User: Here is the target, a GntR family transcriptional regulator: MDGTNAAGTSTAGTSTDRRPRRPPTAQQFVLAELRRAITTGELKPGAPIRQDALAERLDVSRVPLREALKILEGEGLVEHQAHRGYFVAVLSMADLREIYRIRALLEAEAVRVAAPHLTPEVLAALEAAQDEVERAGEAGDVTAMAAANRRFHFMLFERSGMPRLVRLITTLWDSTDAYRSLYYGGTPNRERVVHEHRAVLAALRDGDIDAAVAWLDRHRAHAVSTLQEVLG

And the starting design, a 79-residue minibinder: PNFDPDSSEDDIEAAEFFSRTFVMHAAILDMQLVNEALDIYRNAKSWEEFKERMEKLMEKYKDKYPEFVEHMEELLKAL

Computed backbone of the complex, before any changes:
């Protein structure tokens, strides 16, 4: 506070005032720090929130810390375990199913809007991206396969020319990266991905956008059902 | 999980949370590790048996995946 507000007088009430800048409350400070640590990966999914250590490190009392944790819980960033404390959230299977359902709606729209913009050059680039998916899958290189798979799909989504839609899809993909890695760990699953991508690409070449969207729907549905079997 | 009927809901929830976290981190490392963890989750009869079997599983893989094991041991201790 620079002291200017101390000199303020009651004149026409509130119309002439200079409002002081408000420093973050202790609660706001804790919220910002925890969001940063979770977002950057400093706190990994499932990590316990060490409340006493965090309070000491941030120089705050336990009250604003616990209030911040309740807010983060309401936002789905941390999970409370009764009598055990708070932990960085880990997606449930219910969360995963909801995310994949939202993806289905958004990605179908992106593909349909992209359809008039799939020039022969774009289709050739999609084929090259699919060749990379196949090479990585044959090598059993899950990390490379996941990266190539993302390039294949986003090359298509980006042709929609809808950057806000693509950003929403990106956020949903980023939140499920680990689950795609789990899926690619199985050889039959990698082979299914290759088959499904070839079917999408063939439909796009034929100008059959309904078929392309239907193959993408099946592609996502297979991933969800397989993950349900693994995760229970 | 397959816990005995007298098990607390808090213990069931903790086992579910630990298993979900374990599998998420193990999936990019080793599918055998994932399958062994899921077997424990499906078959343990109590929280104490679950913890004991998970500790043994983590010890088996400690030299191969030390950072993963350290993270999961810290989580189990906190639960």
């Amino acid at each position: 506070m620079d002291g200017t507000n101390a000199a303020g007088t009651s004149t026409a009430g509130t119309s002439t005032d200079r409002r002081p800048r408000r420093p973050p409350t202790a609660q706001q400070f804790v919220l910002a720090e925890l969001r940063r640590a979770i977002t950057t990966g400093e706190l990994k999914p499932g990590a316990p929130i060490r409340q006493d250590a965090l309070a000491e490190r941030l120089d705050v009392s336990r009250v604003p810390l616990r209030e911040a944790l309740k807010i983060l819980e309401g936002e789905g960033l941390v999970e409370h375990q009764a009598h055990r404390g708070y932990f960085v959230a880990v997606l449930s299977m219910a969360d995963l199913r909801e995310i994949y359902r939202i993806r289905a709606l958004l990605e179908a729209e992106a593909v349909r809007v992209a359809a008039p913009h799939l020039t022969p050059e774009v289709l050739a680039a999609l084929e090259a991206a699919q060749d990379e998916v196949e090479r990585a899958g044959e090598a059993g290189d899950v990390t490379a396969m996941a990266a190539a798979n993302r390039r294949f799909h986003f090359m298509l989504f980006e042709r929609s020319g809808m950057p806000r839609l693509v950003r929403l899809i990106t956020t949903l993909w980023d939140s499920t990266d680990a689950y795609r890695s789990l899926y690619y760990g199985g050889t039959p699953n990698r082979e299914r991905v290759v088959h499904e991508h070839r079917a999408v690409l063939a439909a796009l070449r034929d100008g059959d956008i309904d078929a392309a969207v239907a193959w993408l729907d099946r592609h996502r549905a297979h991933a969800v059902s397989t993950l349900q079997e693994v995760l229970g | 999980p397959n816990f005995d009927p007298d098990s607390s809901e808090d213990d069931i929830e903790a086992a579910e949370f630990f298993s979900r976290t374990f599998v998420m981190h193990a999936a990019i490392l080793d599918m055998q590790l994932v399958n062994e963890a899921l077997d424990i989750y499906r078959n343990a009869k109590s929280w104490e048996e679950f913890k004991e079997r998970m500790e043994k599983l983590m010890e088996k893989y400690k030299d191969k995946y030390p950072e993963f094991v350290e993270h999961m041991e810290e989580l189990l201790k906190a639960l």

How does it sit on the target?

Advisor: Structures and binding changes here are computed, not measured, with each variant judged by how a structure prediction model rates its interface.

The binder's first helix makes most of the contacts. Its F17 lies against the target's G46, E79, Q81, F87 and V90, while its D11 and R20 form salt bridges with the target's R84 and E79. Further along, binder residues M24 and H25 meet the target's P45. The second helix reaches the target's V230, and the fourth helix and tail cover its P48 and F87.

User: With that as the parent sequence, what does H25F+L79Y do?

Advisor: The binder's H25 touches the target's K44 and hydrogen-bonds to the P45 backbone, while L79, at the tail, rests on Q81, R84 and F87. Predicted binding is much weaker. The pose shifts: F25 meets P45, Y179 and L182 without that hydrogen bond, Y79 loses Q81, and the binder's R20 loses its bond to the V90 backbone. Phenylalanine cannot replace histidine's polar contact, which may matter, but neither edit is isolated.

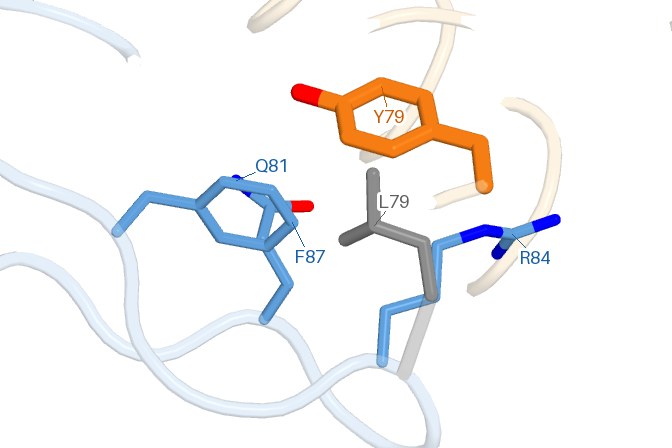
L79Y beside target residues Q81, R84 and F87, with the old side chain gray, the new one orange and the target's residues blue. Throughout, dashed lines are the polar contacts of just the one model drawn; the text goes by what most predictions agree on, which may be fewer bonds.

User: What about F17K?

Advisor: The binder's F17 spans the target's G46, E79, Q81, F87 and V90. The edit is predicted to be severely damaging. No reliable binding arrangement emerges, so there are no new contacts to interpret. A flexible, charged chain probably cannot replace a flat ring here, even with the acidic E79 nearby.

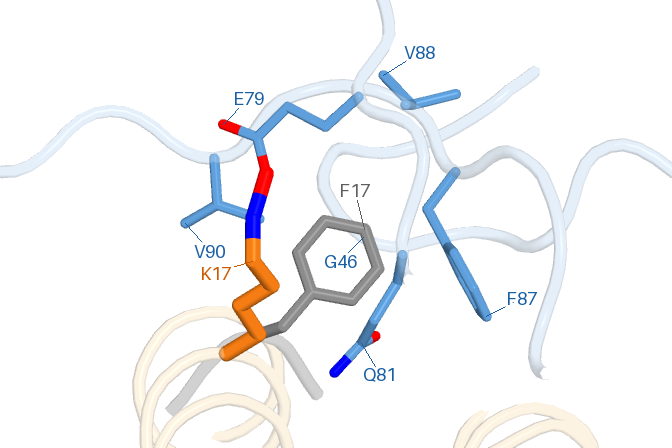
F17K with target residues G46, E79, Q81, F87 and V90.

User: How does M24Y fare?

Advisor: M24, on the first helix, touches the target's P45 and A178. Predicted affinity increases, and this candidate becomes the parent sequence. Y24 keeps both contacts, adds Y179 and L182, and hydrogen-bonds to the A178 backbone, though the binder's A27 leaves L182. The ring likely fills this hydrophobic patch better while its hydroxyl finds a polar partner.

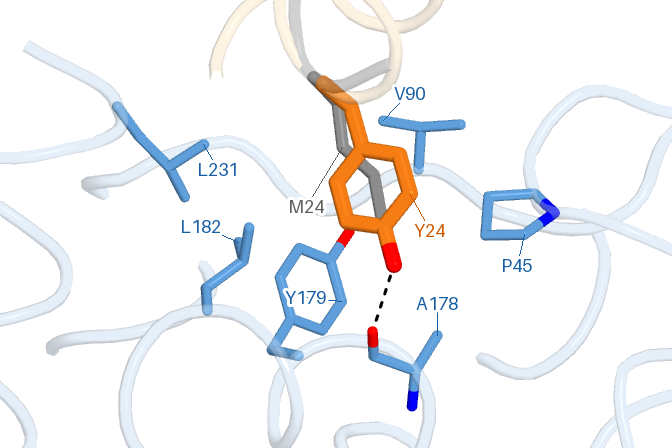
M24Y near target residues P45, A178, Y179 and L182, with the old binder laid onto the new pose.

User: And Y24I?

Advisor: Y24 bridges the target's P45 and the helix bearing A178, Y179 and L182. The candidate is far inferior by the score, so tyrosine stays. I24 touches only Y179 and L231, the bond to A178 disappears, and the binder's H71 loses its bond to P45. Hydrophobicity alone seems insufficient: isoleucine lacks the reach of methionine or tyrosine, and has no hydroxyl.

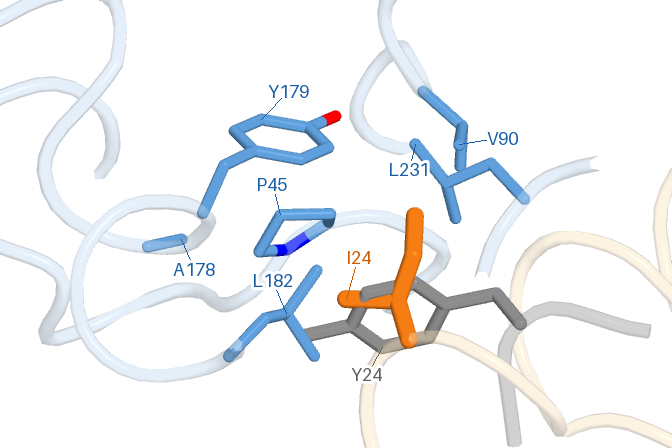
Y24I among target residues P45, A178, Y179, L182 and L231.

User: What happens with L79W?

Advisor: The binder's L79 contacts the target's Q81, R84 and F87, and its backbone hydrogen-bonds to R84. Predicted affinity decreases. W79 still lies against R84 and F87 but gives up Q81 and the hydrogen bond. The binder's A14 and H71 also lose hydrogen bonds, suggesting that the bulky ring disturbs the wider fit.

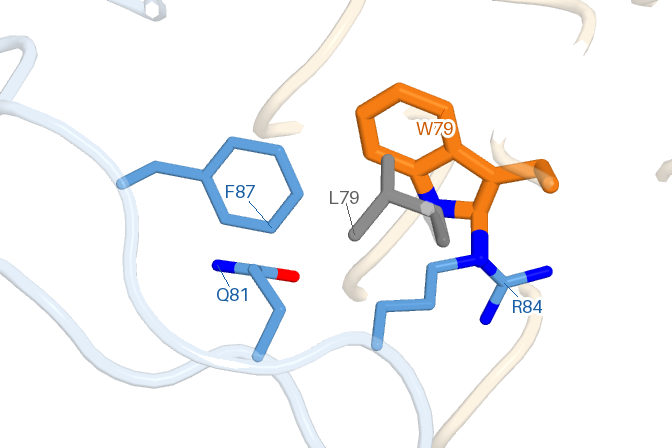
L79W beside target residues Q81, R84 and F87.

User: How about L38K+H71F?

Advisor: In the parent sequence, L38 on the second helix has no consistent target contact. H71, on the fourth, touches the target's A47 and hydrogen-bonds to the P45 backbone. The pair is predicted to be advantageous, and both edits carry forward. K38 bonds to the target's L231 backbone, while F71 gives up the P45 bond and lies against K44 and A47. A new polar link and broader nonpolar contact could each help, but their shares cannot be separated.

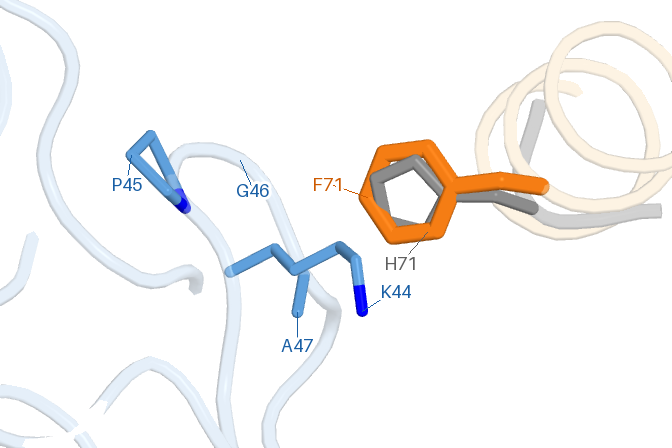
H71F with target residues K44, P45, G46 and A47.

User: What does A27Y+L75F do?

Advisor: The binder's A27 touches the target's V230, and its L75 rests on F87. Predicted affinity decreases sharply. Y27 adds L182 and F75 adds G46, but the binder's F17 loses its own contact with G46. F75 may be crowding F17, although either new ring could be responsible.

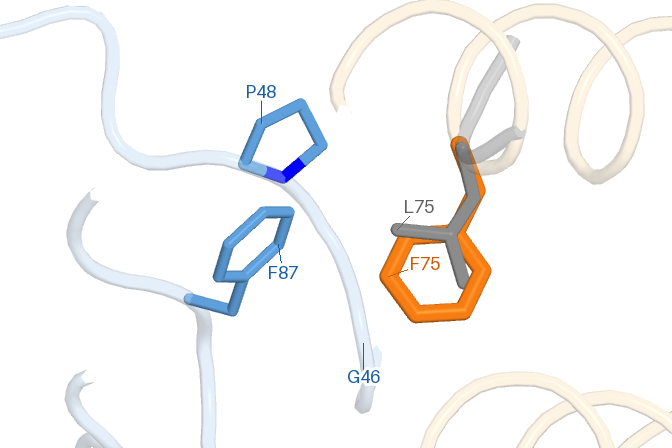
L75F near target residues G46, P48 and F87.

User: And L75V?

Advisor: The parent sequence still has L75 against the target's F87. This edit is predicted to be tolerated, with no gain, so leucine stays. V75 only grazes G46, P48 and F87, which suggests that close packing here contributes little.

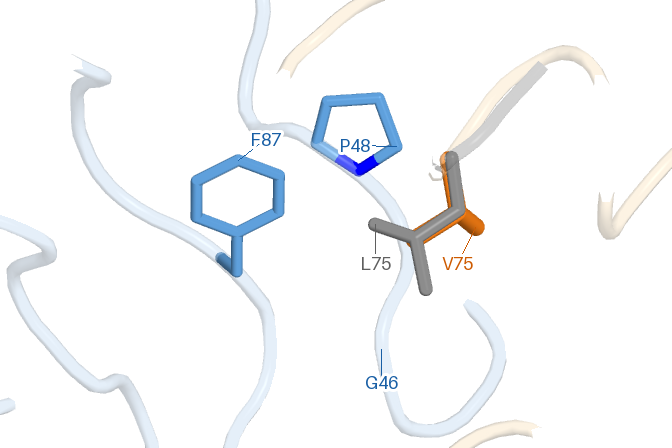
L75V near target residues G46, P48 and F87.

User: What about A27L?

Advisor: A27 offers just a methyl group to the target's V230. Predicted binding is about the same, and alanine remains. L27 reaches both V230 and L231, while the binder's V23 loses L231. One hydrophobic contact seems simply to replace another.

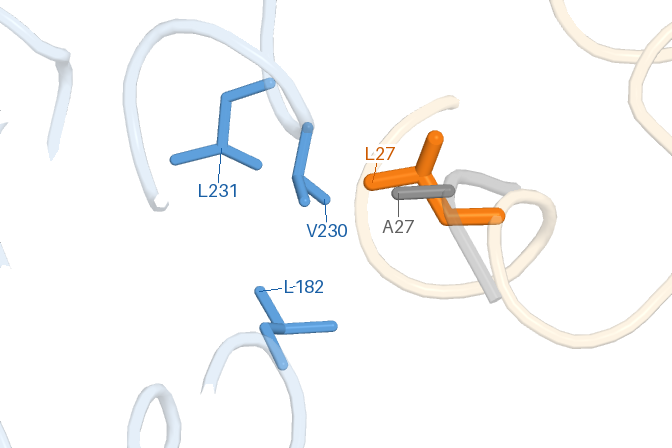
A27L with target residues L182, V230 and L231.

User: How does K38Y compare?

Advisor: The binder's K38 hydrogen-bonds to the target's L231 backbone. The candidate is level with the parent sequence by the score, so lysine stays. Y38 bonds to the same backbone, implying that a positive charge is not essential here.

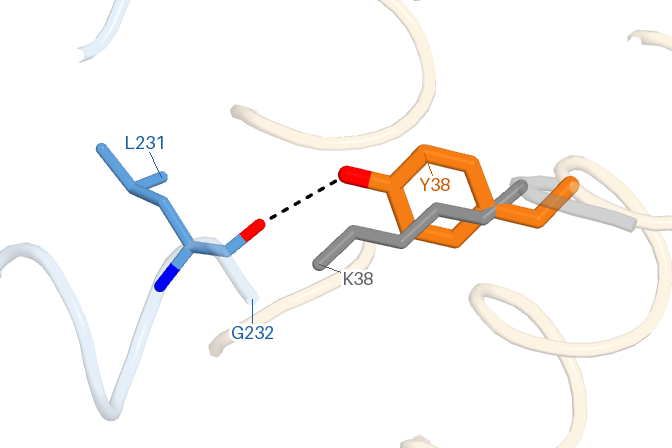
K38Y beside target residues L231 and G232.

User: What happens with F17E?

Advisor: The F17 ring still covers the target's G46, E79, Q81, F87 and V90. Predicted binding is far weaker. E17 loses that packing and sits near the like-charged E79, and the salt bridges from the binder's D11 and R20 both break. Repulsion may contribute, but since lysine also fares badly, losing the ring is the likelier common cause.

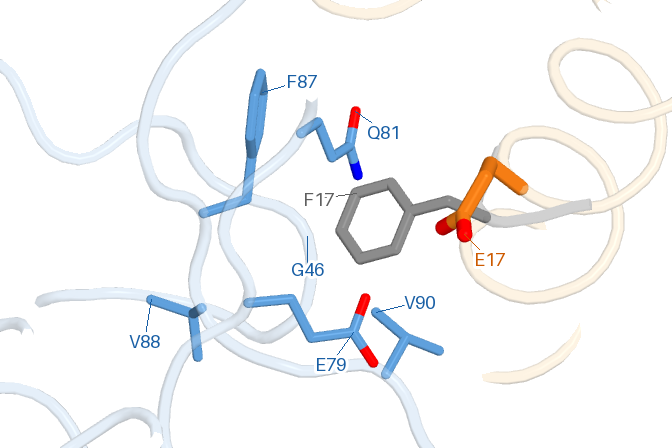
F17E with target residues G46, E79, Q81, F87 and V90.

User: And F17T+T21Y?

Advisor: The binder's T21 sits one helical turn from F17, and both touch the target's V90. The combination is predicted to be highly damaging, and the model finds no convincing placement for the binder. Removing the F17 ring could explain this, given the other edits there, so the effect of Y21 itself remains unknown.

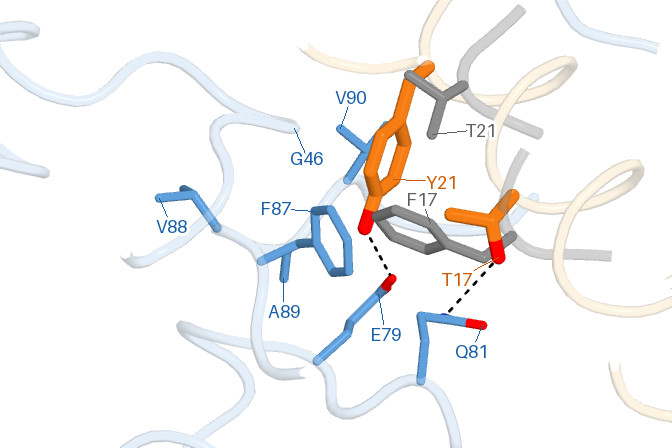
F17T+T21Y near target residues G46, E79, Q81, F87 and V90.

User: What does I28P do?

Advisor: I28, late in the first helix, makes only glancing contact with the target's L182. The candidate is superior by the score and becomes the parent sequence. P28 sits against L182, and the binder's K38 gains a hydrogen bond to the G232 backbone. Proline usually disrupts helices, but near this helix's end it may shape the turn and help position the next one.

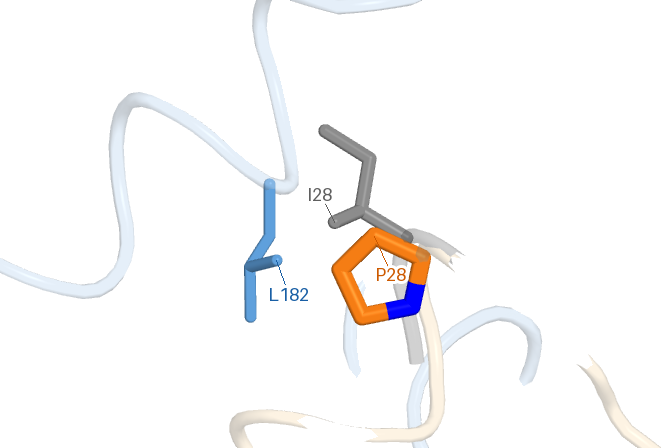
I28P beside target residue L182.

User: How about D11M?

Advisor: The binder's D11 forms a salt bridge with the target's R84. Predicted affinity is essentially unchanged, and aspartate is retained. M11 hardly reaches R84, but the neighboring D10 takes over the salt bridge and contacts H83, probably compensating for the loss.

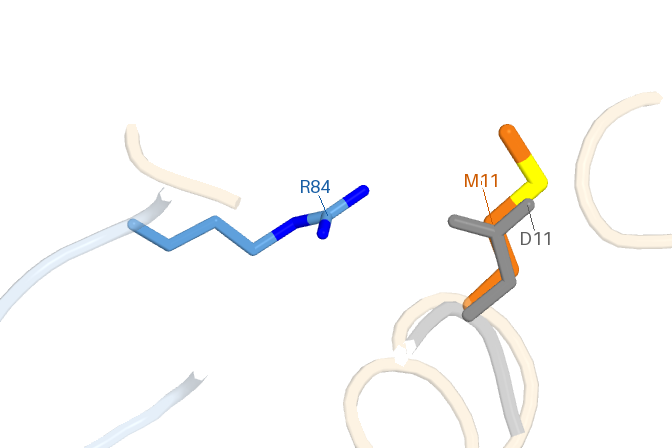
D11M beside target residue R84.

User: What about D10A?

Advisor: In the parent sequence, D10 only brushes the target's A82, H83 and R84. Predicted binding is weaker, so the edit is dropped. The A10 backbone hydrogen-bonds to R84 and the binder's W47 gains contact there, while the distant K38 loses its bond to L231. Less negative charge near R84 might matter, but the local contacts do not clearly explain the result.

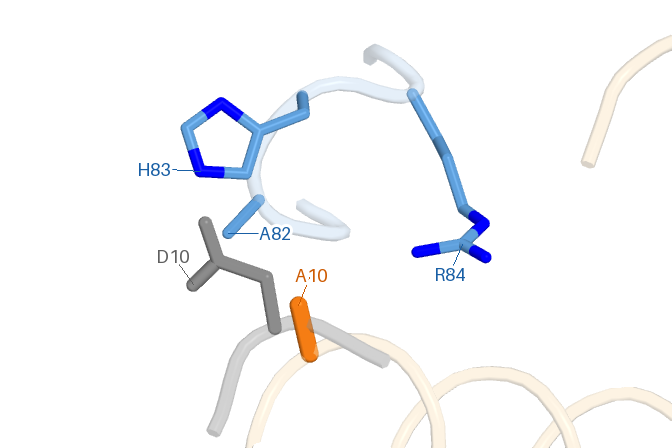
D10A with target residues A82, H83 and R84.

User: Which design comes out best overall?

Advisor: The one carrying M24Y+I28P+L38K+H71F: PNFDPDSSEDDIEAAEFFSRTFVYHAAPLDMQLVNEAKDIYRNAKSWEEFKERMEKLMEKYKDKYPEFVEFMEELLKAL

Its predicted binding is much stronger than the starting design's, and its interface is modelled with confidence.

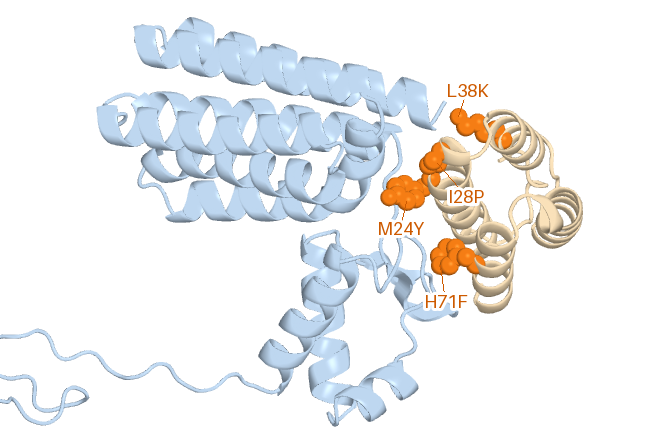
The whole final complex, with the target pale blue, the binder pale orange and the side chains that differ from the start as orange spheres.

User: So what does this target want from a binder?

Advisor: The predictions favor two aromatic anchors on the first helix: phenylalanine at 17, against the target's G46, F87 and V90, and tyrosine at 24, spanning P45 to L182 and bonding to the A178 backbone. Around them, the favored design keeps R20 paired with the target's E79, H25 bonded to P45, and acidic residues at 10 and 11 near R84, though D11 is replaceable.

They also favor proline at 28, leucine at 79, and phenylalanine at 71 together with a hydrogen-bonding residue at 38, where lysine and tyrosine do equally well. Modest aliphatic side chains suit 27 and 75.

The predictions argue against charge at 17, isoleucine at 24, alanine at 10 and tryptophan at 79. Rings added at 25 and 79 together, or at 27 and 75 together, are also disfavored, so extra bulk appears useful only where it leaves the existing anchors seated.